The binder covered a patch of loops and adjoining helices on an alpha/beta hydrolase family protein from Eubacteriales, a surface offering both hydrophobic side chains and exposed backbone groups.

Target sequence, possibly one domain of the protein: MLFQTYGDRRNPAVLFFHAMGVTGASSEPIARYLQDRYFCILPTSTVYCEGQKYVSKADEVRQVEEYLKSQGVERLELVAASSIGADLAMAFLTGTKLPFIRK

Starting antibody Fv, comprising VH and VL: VH: EVQLVQSGAEVKKPGSSVKVSCKASGGSLYKYYISWVRQAPGQGLEWMGGIALIFEWTNYAQKFQGRVTITADESTSTAYMELSSLRSEDTAVYYCARASLRDLALDIWGQGTLVTVSS VL: NFMLTQPHSVSESPGKTVTISCTRSSGIPIIFYVYWYQQRPGSAPTTVIYRNDKRPSGVPDRFSGSIDSSSNSASLTISGLKTEDEADYYCQSIDYINQHFVFGGGTKLTVL

Folding the sequences together gives this model.
Amino acid sequence: MLFQTYGDRRNPAVLFFHAMGVTGASSEPIARYLQDRYFCILPTSTVYCEGQKYVSKADEVRQVEEYLKSQGVERLELVAASSIGADLAMAFLTGTKLPFIRK
Amino acid sequence: EVQLVQSGAEVKKPGSSVKVSCKASGGSLYKYYISWVRQAPGQGLEWMGGIALIFEWTNYAQKFQGRVTITADESTSTAYMELSSLRSEDTAVYYCARASLRDLALDIWGQGTLVTVSS
Amino acid sequence: NFMLTQPHSVSESPGKTVTISCTRSSGIPIIFYVYWYQQRPGSAPTTVIYRNDKRPSGVPDRFSGSIDSSSNSASLTISGLKTEDEADYYCQSIDYINQHFVFGGGTKLTVL
Repeated sequence: MLFQTYGDRRNPAVLFFHAMGVTGASSEPIARYLQDRYFCILPTSTVYCEGQKYVSKADEVRQVEEYLKSQGVERLELVAASSIGADLAMAFLTGTKLPFIRK
Repeated sequence: EVQLVQSGAEVKKPGSSVKVSCKASGGSLYKYYISWVRQAPGQGLEWMGGIALIFEWTNYAQKFQGRVTITADESTSTAYMELSSLRSEDTAVYYCARASLRDLALDIWGQGTLVTVSS
Repeated sequence: NFMLTQPHSVSESPGKTVTISCTRSSGIPIIFYVYWYQQRPGSAPTTVIYRNDKRPSGVPDRFSGSIDSSSNSASLTISGLKTEDEADYYCQSIDYINQHFVFGGGTKLTVL
């Protein structure tokens, strides 16, 4: 899984889940608008990553959680998603131990 | 060479349901989006919905929400579209088409299935 | 959530160039990818352009696509027009908020 980020890692974190047929980069305009106040995290599903294999929604969630841990993210201010990204966001929110909100 | 082969033409009465099948020969549907598009006689193409098998995810056009059900059976490489509460306006050729998840181009189309709804 | 508008018909002579327009209604999504399909009478559609300007393998290079984001429009251009190009042409785009496919009304191309 590939991750694009915008903003200072010390800011409150925001996580984006992209739609089908696009990548995490599709949220770049919104992330650039927010980057002064938030640490924006834009994962790209393994389906769209060269040399990576999709296993399951649970595995995608696990990779996101591992990345957040590696970046010292202990809390999320917002999870944003559209279309199929909302399905993955819901799987993430129901399986995560991080204190926070949906969407 | 991958082909999408659809089930045969059907004649239905108003109020009934139809289930059209779409079988991939020479390939799998698993890593693709399968879209369903219909065309009434002399009319344009109308998107109904689709299924992304690898994501276990379906979506439907607002117009068909509540009347259409799209499913798939990966073991037989077959997708299905079921349309309920049929009306005469549902008379159309129903196509399935396959898209790569990367570009969403509908690169392979089935031959179409004529569904006629008449009393 | 948007509509795609195409001319109902266009015509041109063999060997000439024709352009078919596709205009997205008001509202500007962040992403505008346009797909073009050719449909001959009695046949299923086939893809001639994807993602604005890309051709599938086997589609002649006389088919080209373009997009004009400032006018919310796309164009299919067919140069060196042949009688076999006589068909219906549909543009299609995607509403990425809802992941809905949206088709234009279609354009009948007549080659005189």

With each chain numbered sequentially, target Met20 lay where VH and VL met. VH also covered target Val47, Tyr48, Tyr54 and Ile84, while VL reached Ala19, Gly21, Val22 and Ser83. No experiment informed this account; the structures and binding effects were all computational predictions. Each step began from the baseline, the best design up to that point.

## Step 1: VH 102, VL 96 and 99

VH R102Q with VL Y96F/Q99N gave a predicted gain and became the baseline. VH Arg102 had only grazed the target, whereas glutamine hydrogen-bonded to the backbone of target Val47 and rested against Tyr48. Both VL replacements preserved their predecessors' contacts. The new hydrogen bond was a plausible cause, although no change was tested alone.

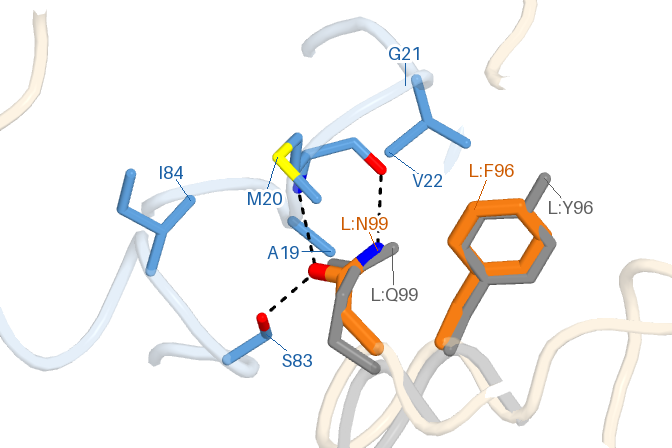
VL Y96F/Q99N near target Ala19, Met20, Val22 and Ser83, with old side chains gray, new ones orange and target residues blue. Only one of the repeated predictions is pictured each time, with dashes for its possible hydrogen bonds; only those that persist from model to model count as bonds in the text.

## Step 2: VH 54 and 102, VL 33

With VH I54Y/Q102Y and VL Y33M, the design ranked far lower, and the baseline stood. Both new tyrosines reached the target, but target Val47 lost its hydrogen bond from VH 102 and its packing with VH Leu101. VL 33 gave up a faint contact with target Val22. A poorer fit around Val47 may have contributed.

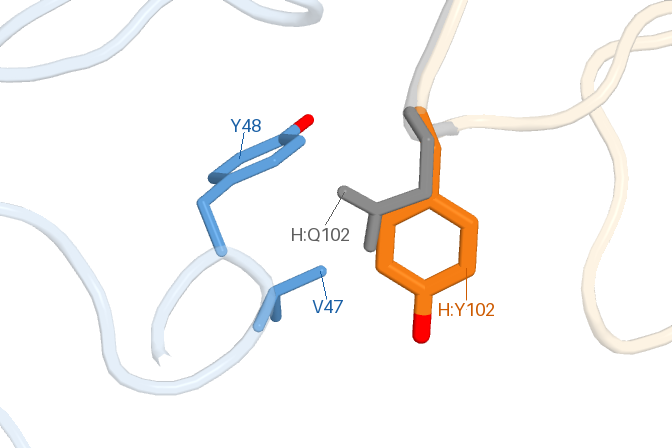
VH Q102Y beside target Val47 and Tyr48.

## Step 3: VH 55, 101 and 102

VH F55Y/L101K/Q102N brought a large predicted loss and was discarded. All three original residues had contacted target Val47, but the variant could not be placed reliably, leaving its contacts unknown. One possible cost was putting a charged lysine where leucine had lain against target Met20 and Val47.

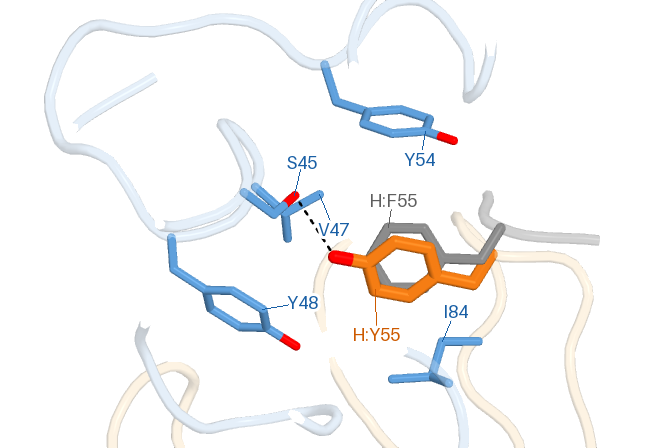
VH F55Y with target Val47, Tyr54 and Ile84.

## Step 4: VH 57 and 104

VH W57Y/L104P was predicted to weaken binding greatly and was not kept. The tryptophan had covered target Met20, Ile84 and Asp87, and the leucine Met20 and Gly21. No dependable model of the complex emerged. Proline restricts the backbone and might have distorted CDR-H3, though this step could not separate the changes.

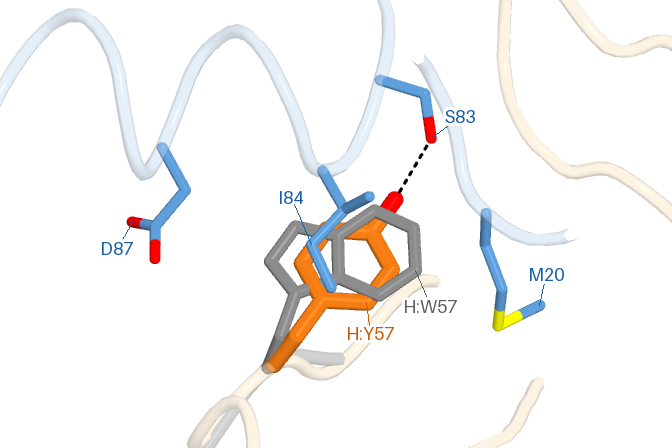
VH W57Y with target Met20, Ser83, Ile84 and Asp87.

## Step 5: VH 57 and 102, VL 96

VH W57Y/Q102Y with VL F96D ranked about level with the baseline, which stayed. VH Tyr57 retained the tryptophan's partners and added target Ser83, and this time VH Tyr102 kept the bond to the target Val47 backbone. VL Asp96 surrendered the ring's packing with target Ala19 and Val22, while other contacts shifted. Gains and losses may have cancelled. The tolerance of Tyr57 here pointed toward proline as the problem in step 4.

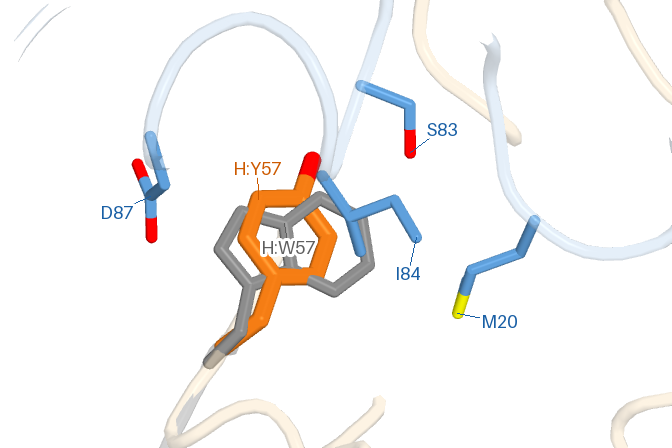
VH W57Y beside target Met20, Ser83, Ile84 and Asp87.

## Step 6: VL 98

VL N98D ranked higher and was carried forward. Asparagine and aspartate both merely brushed target Ser83, so the contacts did not explain the result. A longer-range effect of the negative charge was possible.

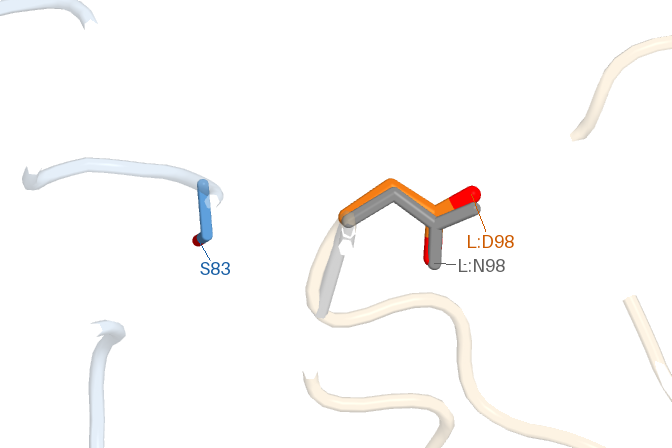
VL N98D next to target Ser83.

## Step 7: VH 54 and 55, VL 31

Combining VH I54V/F55Y with VL I31V produced a predicted loss, leaving the baseline in place. Both VH residues kept their partners, including target Tyr54, but the shorter VL Val31 no longer reached target Ser26. Reduced hydrophobic bulk, or a new hydroxyl among nonpolar neighbours, could have been responsible.

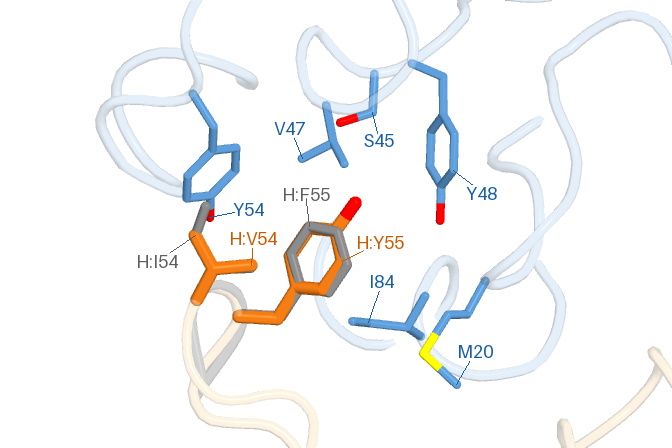
VH I54V/F55Y near target Val47, Tyr54 and Ile84.

## Step 8: VL 99

VL N99Y was predicted to weaken binding and was set aside. Tyrosine still bonded to the backbone of target Met20 and also reached Ala19, but the asparagine's hydrogen bond to Ser83 disappeared. So did the backbone bond between VL Ile97 and that serine, suggesting that the bulky ring disturbed the seating of CDR-L3.

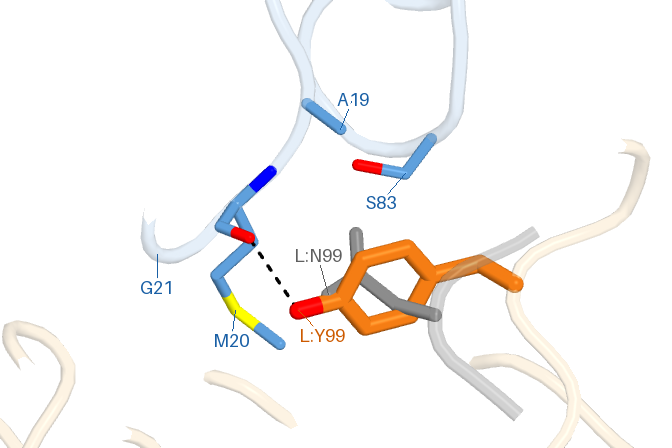
VL N99Y among target Ala19, Met20, Gly21 and Ser83.

## Step 9: VH 101 and 104

The VH L101V/L104W variant ranked far lower and was dropped. Both leucines had touched target Met20, one extending to Val47 and the other to Gly21. The new arrangement was too uncertain to interpret, but shortening one side chain while enlarging the other may have spoiled a close fit.

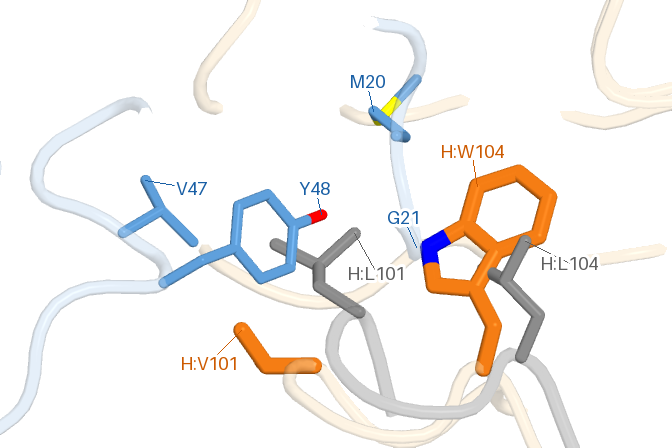
VH L101V/L104W with target Met20, Gly21, Val47 and Tyr48.

## Step 10: VH 57, VL 97

VH W57F with VL I97E was predicted to strengthen binding, and both entered the baseline. The smaller ring kept target Ser83 and Ile84 but released Asp87 and Met20, and VH Phe55 now reached that methionine. VL Glu97 preserved the backbone-to-backbone bond with target Ser83. Either aromatic repacking or the added charge might have helped.

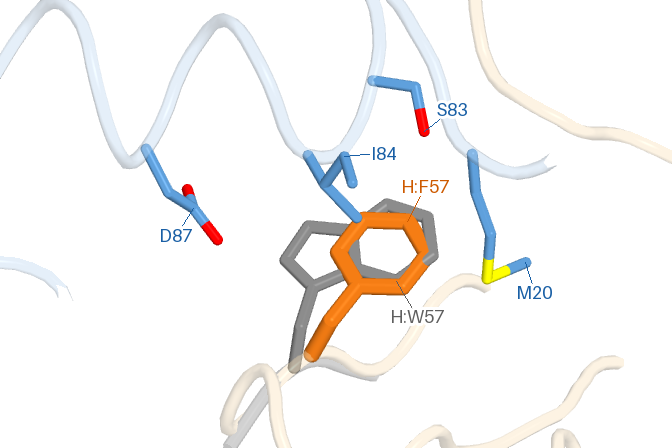
VH W57F near target Met20, Ser83, Ile84 and Asp87.

## Step 11: VL 98

The reversion VL D98N left the ranking essentially unchanged, so aspartate remained. Contact with target Ser83 stayed marginal, and VH Leu101 gained packing against target Tyr48. The advantage of aspartate in step 6 apparently depended on context, perhaps mattering less once neighbouring VL Glu97 supplied a negative charge.

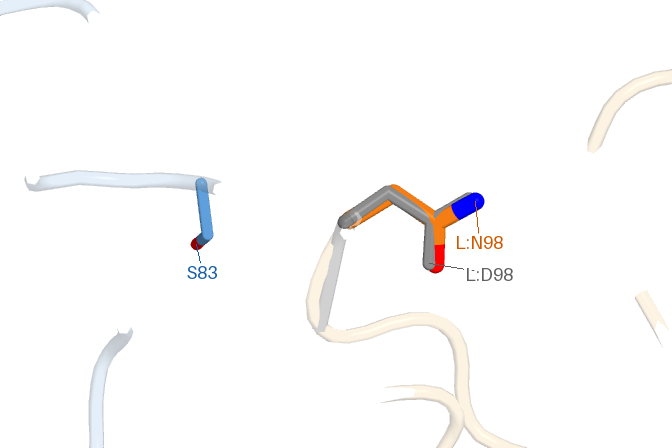
VL D98N next to target Ser83.

## Step 12: VH 52, VL 51 and 98

VH A52I with VL R51S/D98H led to a large predicted loss and was rejected. VH Ala52 had just reached target Met20, VL Arg51 had bonded to the target Gly21 backbone, and VL Asp98 had skimmed target Ser83. The variant had no trustworthy binding geometry, so crowding by isoleucine remained only a conjecture.

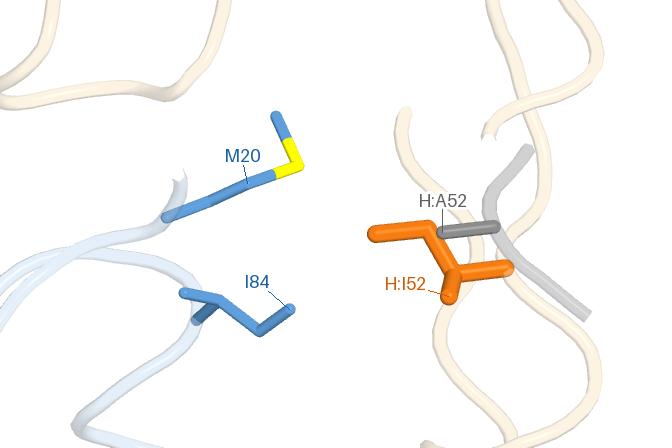
VH A52I with target Met20 and Ile84.

## Step 13: VH 33 and 104

After VH Y33F/L104F, the design ranked far lower, and neither change was retained. Both phenylalanines met target Met20, but VH 104 lost target Gly21 and VH Leu101 lost Met20. Although VH Phe57 picked up Met20 and VL Phe96 picked up Gly21, these rings seemingly made poor substitutes for the leucines. The missing VH 33 hydroxyl could also have mattered.

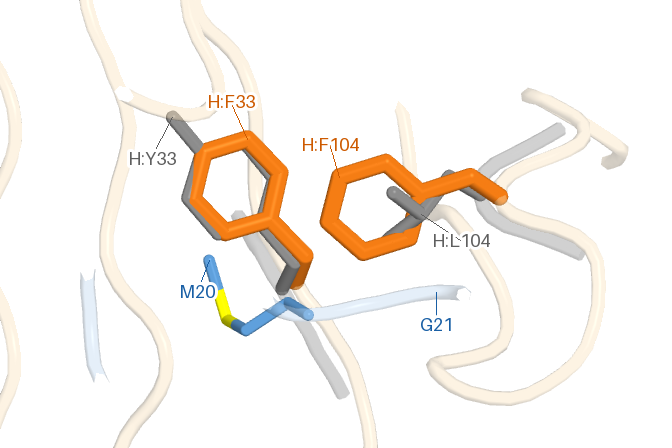
VH Y33F/L104F beside target Met20 and Gly21.

## Step 14: VL 51, 97 and 98

VL R51K/E97D/D98G made little predicted difference, and the baseline held. Lysine lost the arginine's bond to target Gly21, while aspartate kept the backbone bond to target Ser83 and glycine stayed peripheral. New contacts, including VL Ile31 with target Val22 and VH Leu101 with target Tyr48, may have compensated.

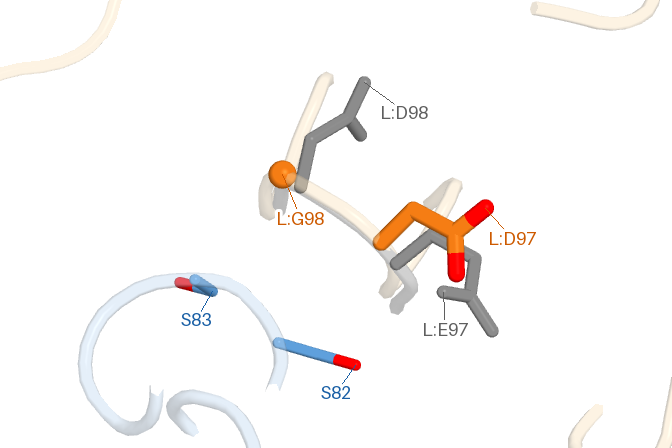
VL E97D/D98G near target Ser82 and Ser83.

## Step 15: VH 101

VH L101F ranked lower and was not adopted. The backbone bond to target Tyr48 and the contact with Met20 survived, but side-chain packing moved from Val47 to Tyr48, and VH Phe55 lost target Met20. Branched leucine probably fitted this space better than a flat ring.

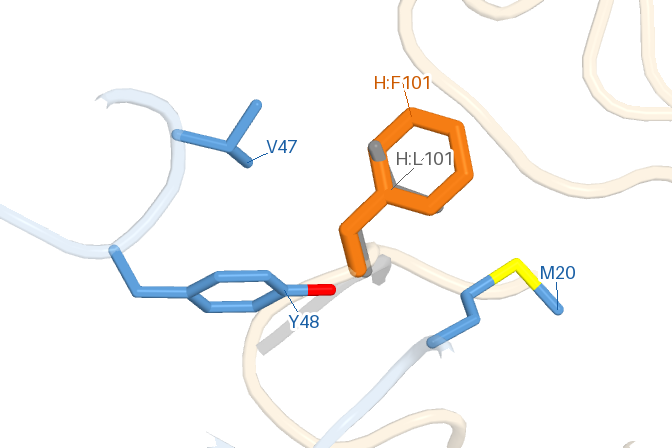
VH L101F among target Met20, Val47 and Tyr48.

## The resulting interface

The best design came from step 10 and ranked far higher than the start, with a confidently modelled interface. It carried VH W57F/R102Q and VL Y96F/I97E/N98D/Q99N.

Final sequence: VH: EVQLVQSGAEVKKPGSSVKVSCKASGGSLYKYYISWVRQAPGQGLEWMGGIALIFEFTNYAQKFQGRVTITADESTSTAYMELSSLRSEDTAVYYCARASLQDLALDIWGQGTLVTVSS VL: NFMLTQPHSVSESPGKTVTISCTRSSGIPIIFYVYWYQQRPGSAPTTVIYRNDKRPSGVPDRFSGSIDSSSNSASLTISGLKTEDEADYYCQSIDFEDNHFVFGGGTKLTVL

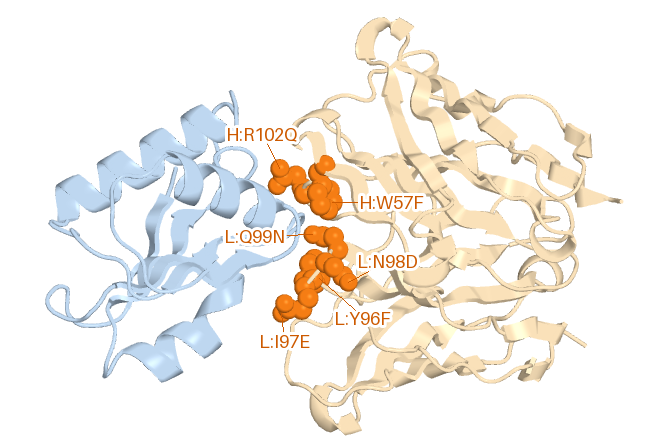
The final complex, with the target pale blue, the binder pale orange and side chains that differ from the start as orange spheres.

The predictions favored closely fitted hydrophobic packing around target Met20, supplied by VH Tyr33, Phe55, Leu101 and Leu104. VH Ile54 and Phe55 extended it over target Tyr54, and an aromatic ring at VH 57, phenylalanine in the best design, covered target Ile84.

They also favored neutral amides facing the target backbone: VH Gln102 at Val47, and compact VL Asn99 bridging Met20 and Ser83. VL 97 bonded through its own backbone and accepted acidic side chains, and a negative charge at VL 97 or 98 appeared helpful. VL Arg51 and Phe96 made contacts but were replaceable in some combinations.

The clearest things to avoid were aromatic rings at VH 101 and VL 99, each a predicted loss on its own. Every replacement of VH Leu104 or Phe55 also ranked lower, though always alongside other changes, so the predictions more tentatively favored keeping both.